# Mutating a Nanobody Against an Archaeal Sulfur Carrier Protein

The target is the molybdopterin synthase sulfur carrier subunit from Archaea: MMVIKVKIFSTLAEKVGIREMDIEYKPKMTVRDIAKILASKYPKILELLDTEEILTAVNHRYTSPDTEVKDGDEVAFMPPVSGG

The starting binder is a nanobody, numbered sequentially along its chain: QVQLVESGGGLVQAGGSLRLSCAASGSISNALRAGWYRQAPGKQRELVAAIISDGSTNYADSVKGRFTLSRDNAKNTVYLQMNSLKPEDTAVYYCNVRDFRAYWGQGTQVTVSS

All structures and binding outcomes described here are computed predictions, not measurements.

## 1. Positions 53 and 101

The first variant mutates binder Ser53 to Phe in CDR2 and Arg101 to Tyr in CDR3. It is a poorer predicted binder than the starting design, which remains the reference, meaning the best design so far. Ser53 rests against target Lys36, and Arg101 against target Glu53. The aromatic variant cannot be placed reliably, so its contacts are unknown. Crowding near Lys36 or lost charge beside Glu53 could be responsible.

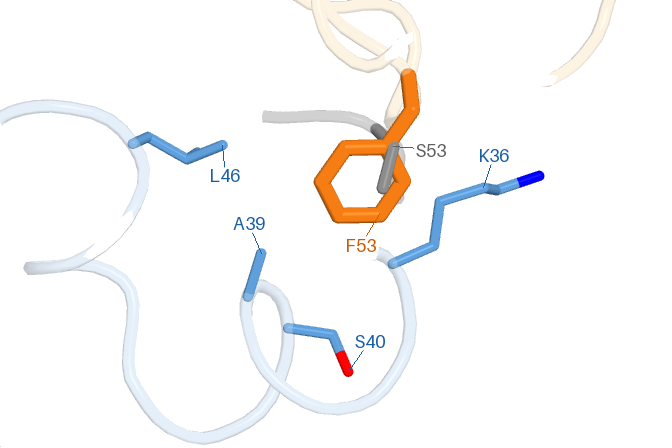
Binder Ser53 to Phe is shown near target Lys36, Ala39, Ser40 and Leu46, with the old side chain gray, the new one orange and target residues blue. These views use one predicted model apiece and draw its polar contacts as dashes; only those that persist from model to model count as bonds in the text.

## 2. Positions 98 and 100

With Arg98 to Leu and Phe100 to Met, both in CDR3, predicted affinity is far lower. In the reference, Arg98 hydrogen bonds to the backbone of target Leu49 and Glu52, while Phe100 lies against target Arg32, Ala35, Ile54, Thr56 and Pro65. No dependable complex emerges for the variant. Leucine's side chain cannot donate hydrogen bonds, and methionine lacks a broad, rigid face, so either mutation may contribute.

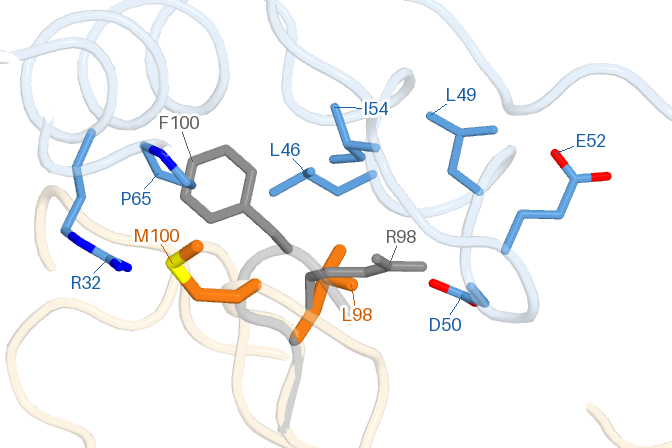
Arg98 to Leu and Phe100 to Met are overlaid on the reference pose near target Arg32, Leu49, Glu52 and Ile54.

## 3. Positions 29 and 53

Mutating Ser29 to Asp in CDR1 and Ser53 to Tyr has a strongly negative predicted effect. Both serines lie by target Lys36, though Ser29 only grazes it. An aspartate might be expected to attract that lysine, but the variant's placement is too uncertain to tell. This second setback involving a ring at binder position 53 hints at limited room there.

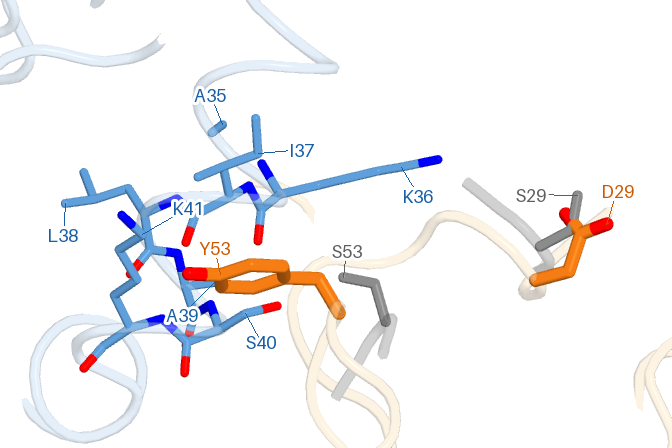
Ser29 to Asp and Ser53 to Tyr are overlaid on the reference pose near target Lys36, Ala39 and Ser40.

## 4. Positions 30 and 98

The variant carrying Asn30 to Tyr in CDR1 and Arg98 to Lys underperforms by a wide margin in silico. Asn30 contacts target Arg32 and hydrogen bonds to target Lys36, a geometry the longer tyrosine may not reproduce. Lysine retains the charge of binder Arg98 but has a smaller hydrogen-bonding head. With the binding mode unresolved, the two effects cannot be separated.

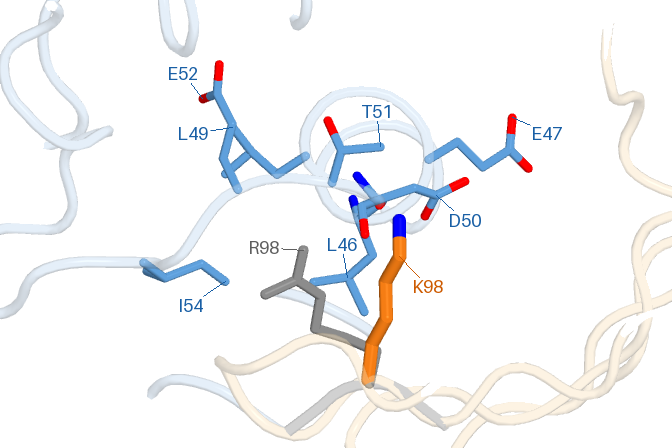
Arg98 to Lys is overlaid on the reference pose near target Leu46, Leu49, Asp50 and Glu52.

## 5. Positions 98 and 99

Arg98 to Val with Asp99 to Trp gives a much poorer predicted binder. These CDR3 neighbors normally supply polar contacts: Arg98 reaches the target backbone, and Asp99 forms a salt bridge with target Arg32. Neither hydrophobic replacement can make the same interaction, which plausibly explains why the variant finds no convincing orientation.

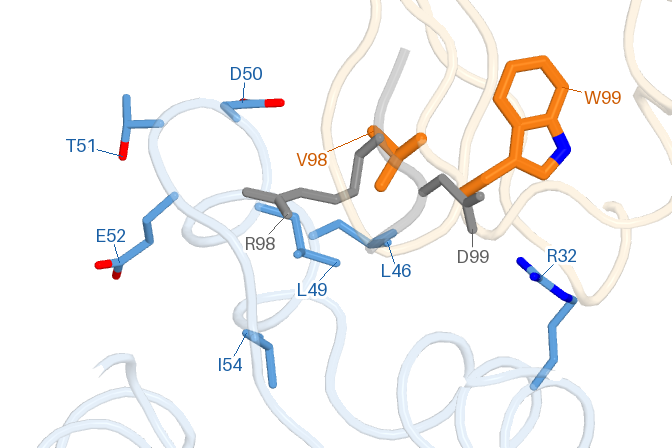
Arg98 to Val and Asp99 to Trp are shown with target Arg32, Leu49, Asp50 and Glu52.

## 6. Positions 52 and 98

With Ile52 to Gln in CDR2 and Arg98 to Lys, predicted affinity is higher. Binder Ile52 lay against target Ser40, whereas the glutamine just brushes target Leu46. Lys98 trades the arginine's backbone hydrogen bonds for one to the backbone of target Leu46, leans on Leu49 and forms a salt bridge with Asp50.

Lysine suits this spot chemically, with a hydrocarbon stem for the leucine and a charged tip for the aspartate. Yet it also appears in variant 4, so its value may depend on the accompanying mutation, and it cannot take sole credit. Both mutations enter the new reference.

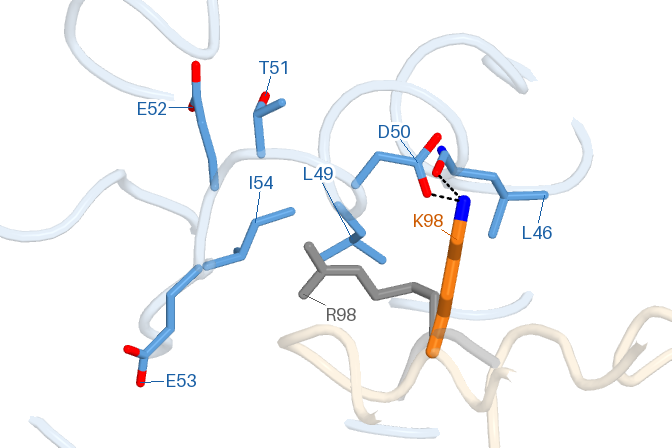
Arg98 to Lys is shown among target Leu46, Leu49, Asp50 and Glu52.

## 7. Positions 32 and 99

Combining Leu32 to Thr in CDR1 with Asp99 to Tyr, the next variant falls far below the new reference in silico. Binder Leu32 nestles against Ala35, Lys36 and Leu46 on the target's helices. The shorter, more polar threonine probably covers this patch less well, and tyrosine lacks the charge to pair with target Arg32. The modelled complex is too doubtful to confirm either idea.

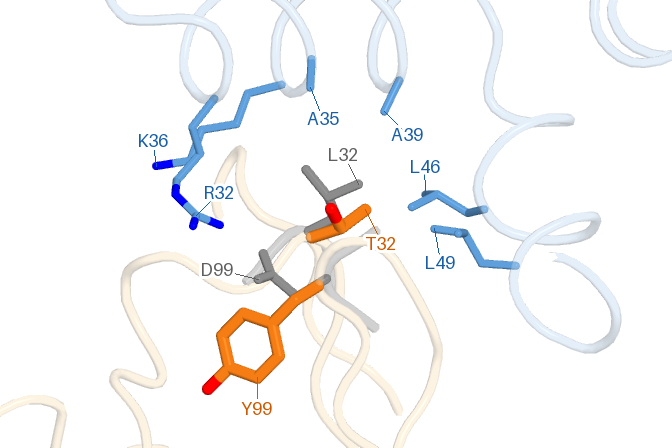
Leu32 to Thr and Asp99 to Tyr are overlaid on the reference pose near target Arg32, Ala35, Lys36 and Leu46.

## 8. Positions 30 and 54

For Asn30 to Pro together with Asp54 to Gly in CDR2, the predicted effect is sharply negative. In this reference, Asn30 touches target Arg32 and makes a backbone hydrogen bond to it, while binder Asp54 only skims target Ser40. Proline restricts the backbone and glycine loosens it. Altered loop shapes could therefore explain why the variant has no well-defined placement.

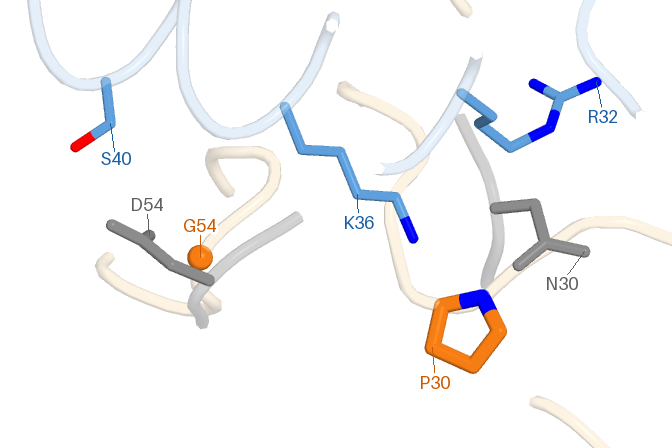
Asn30 to Pro and Asp54 to Gly are overlaid on the reference pose near target Arg32, Lys36 and Ser40.

## 9. Positions 33 and 98

Mutating Arg33 to Tyr in CDR1 and Lys98 to Ile yields a far poorer predicted binder, with no trustworthy contacts to inspect. Binder Arg33 rests on target Leu46, where a rigid ring may fit awkwardly. Isoleucine, like leucine and valine before it, removes the positive charge at position 98, here ruling out the salt bridge with target Asp50.

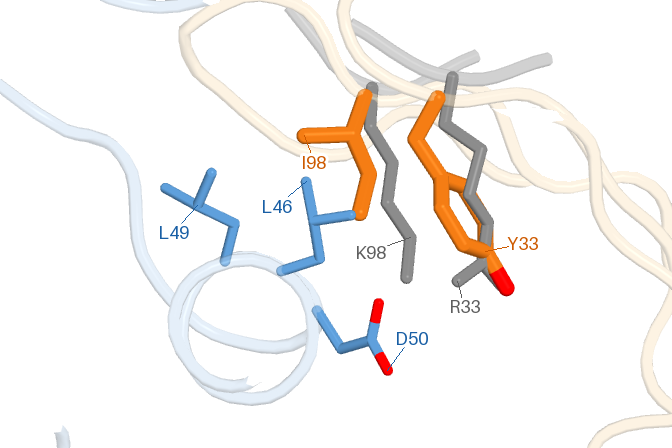
Arg33 to Tyr and Lys98 to Ile are shown with target Leu46, Leu49 and Asp50.

## 10. Positions 98 and 100

Predicted affinity drops steeply with Lys98 to Arg and Phe100 to Met. The reference's Phe100 now touches target Phe77 as well as its earlier partners, but the variant's position is uncertain. Arginine at 98 supports a bound complex in the starting design, so suspicion falls mainly on the methionine, although undoing the lysine may add to the loss.

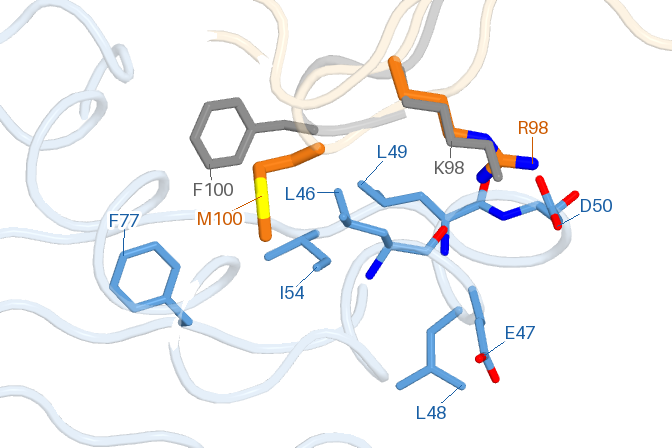
Lys98 to Arg and Phe100 to Met are overlaid on the reference pose near target Leu49, Asp50, Ile54 and Phe77.

## 11. Positions 32 and 99

The pairing of Leu32 to Met with Asp99 to Glu underperforms heavily in silico. Both mutations are conservative: methionine keeps a hydrophobic group for target Ala35 and Leu46, and glutamate keeps a negative charge for target Arg32. Even so, no reliable binding mode appears. The contacts do not explain this, though side-chain shape may matter at one of the sites.

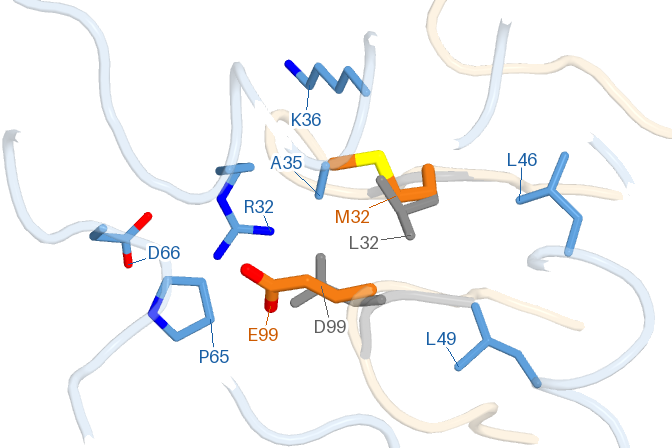
Leu32 to Met and Asp99 to Glu are overlaid on the reference pose near target Arg32, Ala35, Lys36 and Leu46.

## 12. Positions 32 and 100

Leu32 to Ile plus Phe100 to Gln has a large negative predicted effect and leaves the complex poorly defined. Both original residues touch target Ala35. Isoleucine branches closer to the backbone than leucine and may fit the helix differently, while glutamine brings a polar amide to the largely nonpolar surface around target Ile54, Pro65 and Phe77.

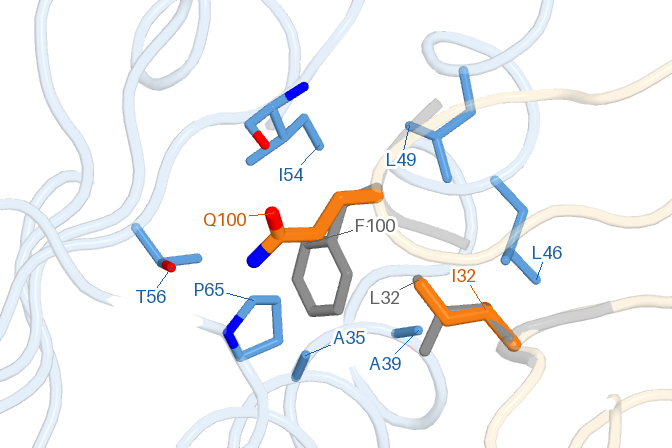
Leu32 to Ile and Phe100 to Gln are overlaid on the reference pose near target Ala35, Leu46, Ile54 and Pro65.

## 13. Positions 52 and 100

With Gln52 to Thr and Phe100 to Ser, the nanobody is a much poorer predicted binder and cannot be positioned with confidence. Binder Gln52 has only a glancing contact with target Leu46, whereas Phe100 spans a broad patch. Serine would leave most of that patch uncovered, making it the likelier cause.

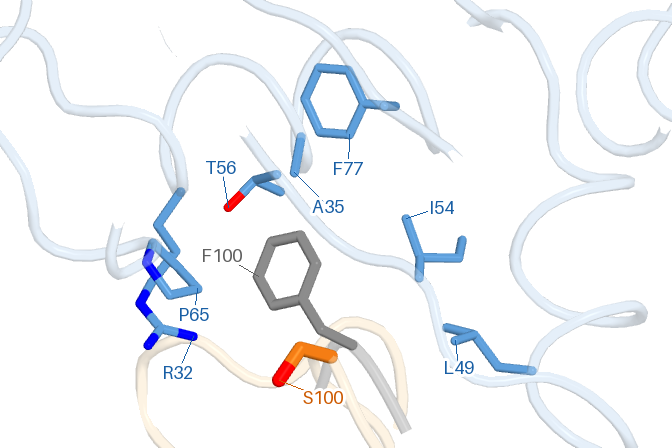
Phe100 to Ser is overlaid on the reference pose near target Ala35, Ile54, Thr56, Pro65 and Phe77.

## 14. Positions 98 and 101

Mutating Lys98 to Tyr and Arg101 to His lowers predicted affinity greatly. The original residues meet target Asp50 and Glu53, respectively. Tyrosine is neutral and histidine usually so, leaving CDR3 without its positive charges beside an acidic stretch of the target. That is a reasonable explanation, though the variant gives no credible complex to check it against.

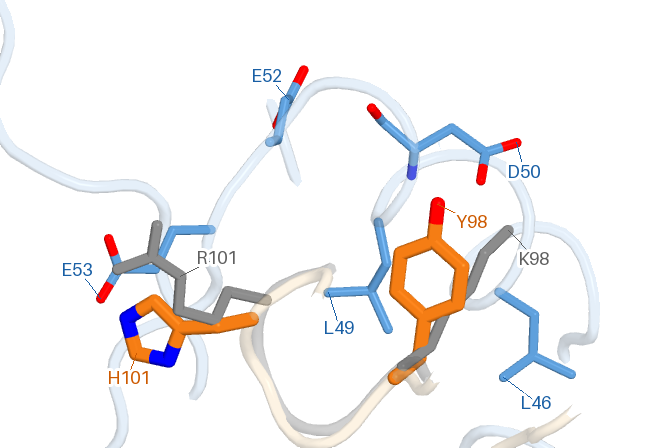
Lys98 to Tyr and Arg101 to His are overlaid on the reference pose near target Asp50, Glu52 and Glu53.

## 15. Positions 100 and 102

The variant with Phe100 to Leu and Ala102 to Gly, both in CDR3, underperforms markedly in silico. Leucine is hydrophobic but offers less surface than the ring that reaches target Pro65 and Phe77. Binder Ala102 makes only light contact with target Leu49, although glycine could make the loop more mobile. Either change might underlie the variant's uncertain placement.

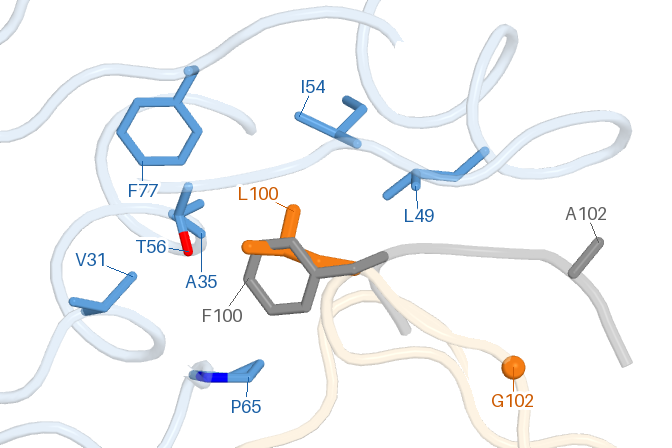
Phe100 to Leu and Ala102 to Gly are shown with target Ala35, Leu49, Ile54 and Phe77.

## 16. Positions 100 and 101

For Phe100 to Val and Arg101 to Asn, predicted affinity is far lower, and no clear binding mode remains. Valine is probably too short to reach across from target Ile54 to Pro65, and asparagine removes the charge beside target Glu53. Every replacement of Phe100 has accompanied a large loss, which suggests that the ring matters, even though none is tested alone.

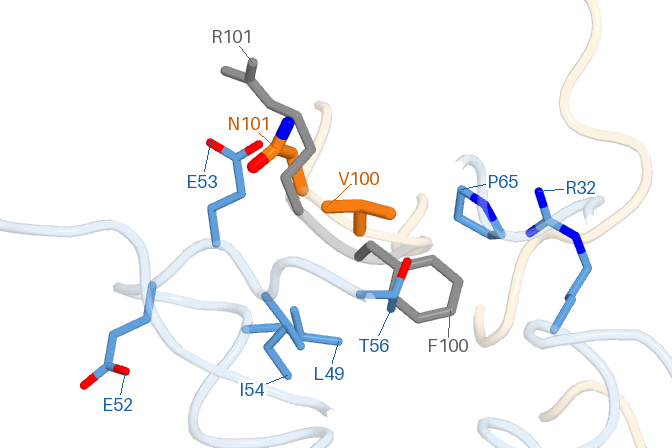
Phe100 to Val and Arg101 to Asn are overlaid on the reference pose near target Glu53, Ile54, Thr56 and Pro65.

## 17. Positions 33 and 34

With Arg33 to Ala and Ala34 to Thr, both in CDR1, the predicted effect is positive. Binder Ala33 still touches target Leu46, so that contact does not need the long, charged arginine. Position 34 makes no consistent target contact before or after.

Elsewhere, binder Asp54 gains a hydrogen bond to target Ser40, while Lys98 loses its bond to the target Leu46 backbone and Phe100 loses touch with target Phe77. The nanobody may be settling a little differently, but these mixed changes do not clearly explain the gain. Both mutations are carried into the new reference.

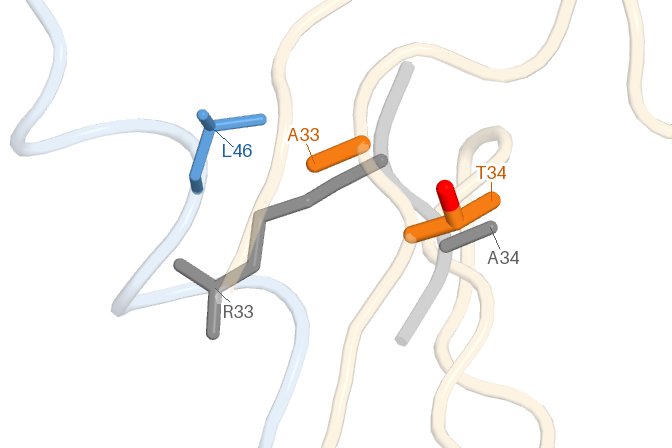
Arg33 to Ala and Ala34 to Thr are shown with target Leu46.

## 18. Positions 53 and 99

Ser53 to Ala with Asp99 to Glu leaves predicted affinity essentially unchanged, and the reference is retained. Ala53 lies against target Lys36 as serine did, and Glu99 preserves the salt bridge with target Arg32. Binder Ser29 gains a backbone hydrogen bond to target Lys36 as Asn30 loses its bond to that residue. Glutamate's acceptability here points toward Met32 as the problem in variant 11, although the backgrounds differ.

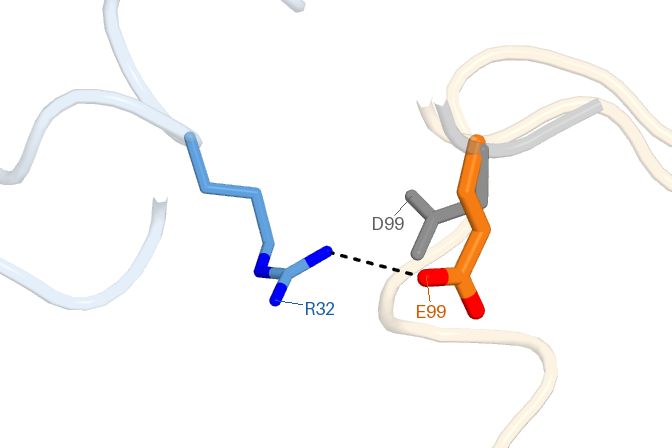
Asp99 to Glu is shown with target Arg32.

## The resulting design

Variant 17 is the best overall, carrying Arg33 to Ala, Ala34 to Thr, Ile52 to Gln and Arg98 to Lys. It is a far better predicted binder than the starting design, and its interface is modelled with moderate confidence.

Its sequence is: QVQLVESGGGLVQAGGSLRLSCAASGSISNALATGWYRQAPGKQRELVAAIQSDGSTNYADSVKGRFTLSRDNAKNTVYLQMNSLKPEDTAVYYCNVKDFRAYWGQGTQVTVSS

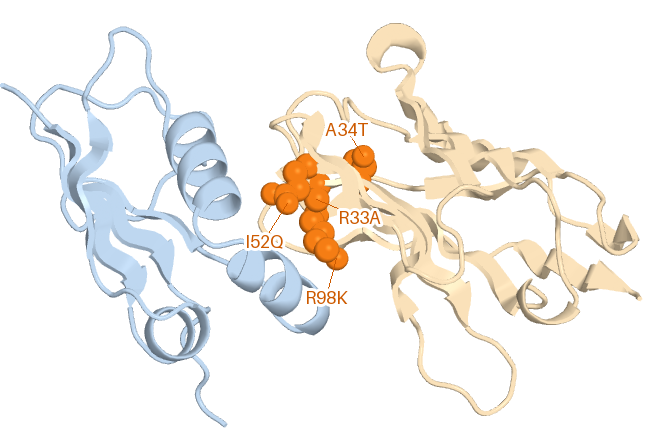
The final complex has the target in pale blue and the binder in pale orange, with side chains that differ from the start as orange spheres.

## What the predictions favor

Because the mutations come in pairs, preferences at single positions are inferences. CDR3 appears to carry much of the interface. The predictions favor phenylalanine at binder position 100, covering target Arg32, Ala35, Thr56 and Pro65 while its backbone hydrogen bonds to that of target Ile54. Around it, they favor complementary charges: lysine at 98 for target Asp50, aspartate or glutamate at 99 for target Arg32, and arginine at 101 beside target Glu53.

Along the target's helices, the favored binder has Leu32 against Ala35, Lys36 and Leu46, and Asn30 hydrogen bonding to Arg32 and Lys36. Small side chains suit binder positions 33 and 53. Its Gln52 meets target Leu46, and its Asp54 bonds to target Ser40.

The predictions argue against replacing binder Phe100 or Leu32, removing the charges at 98, 99 or 101, introducing proline at 30, and placing aromatic rings at 30, 33 or 53.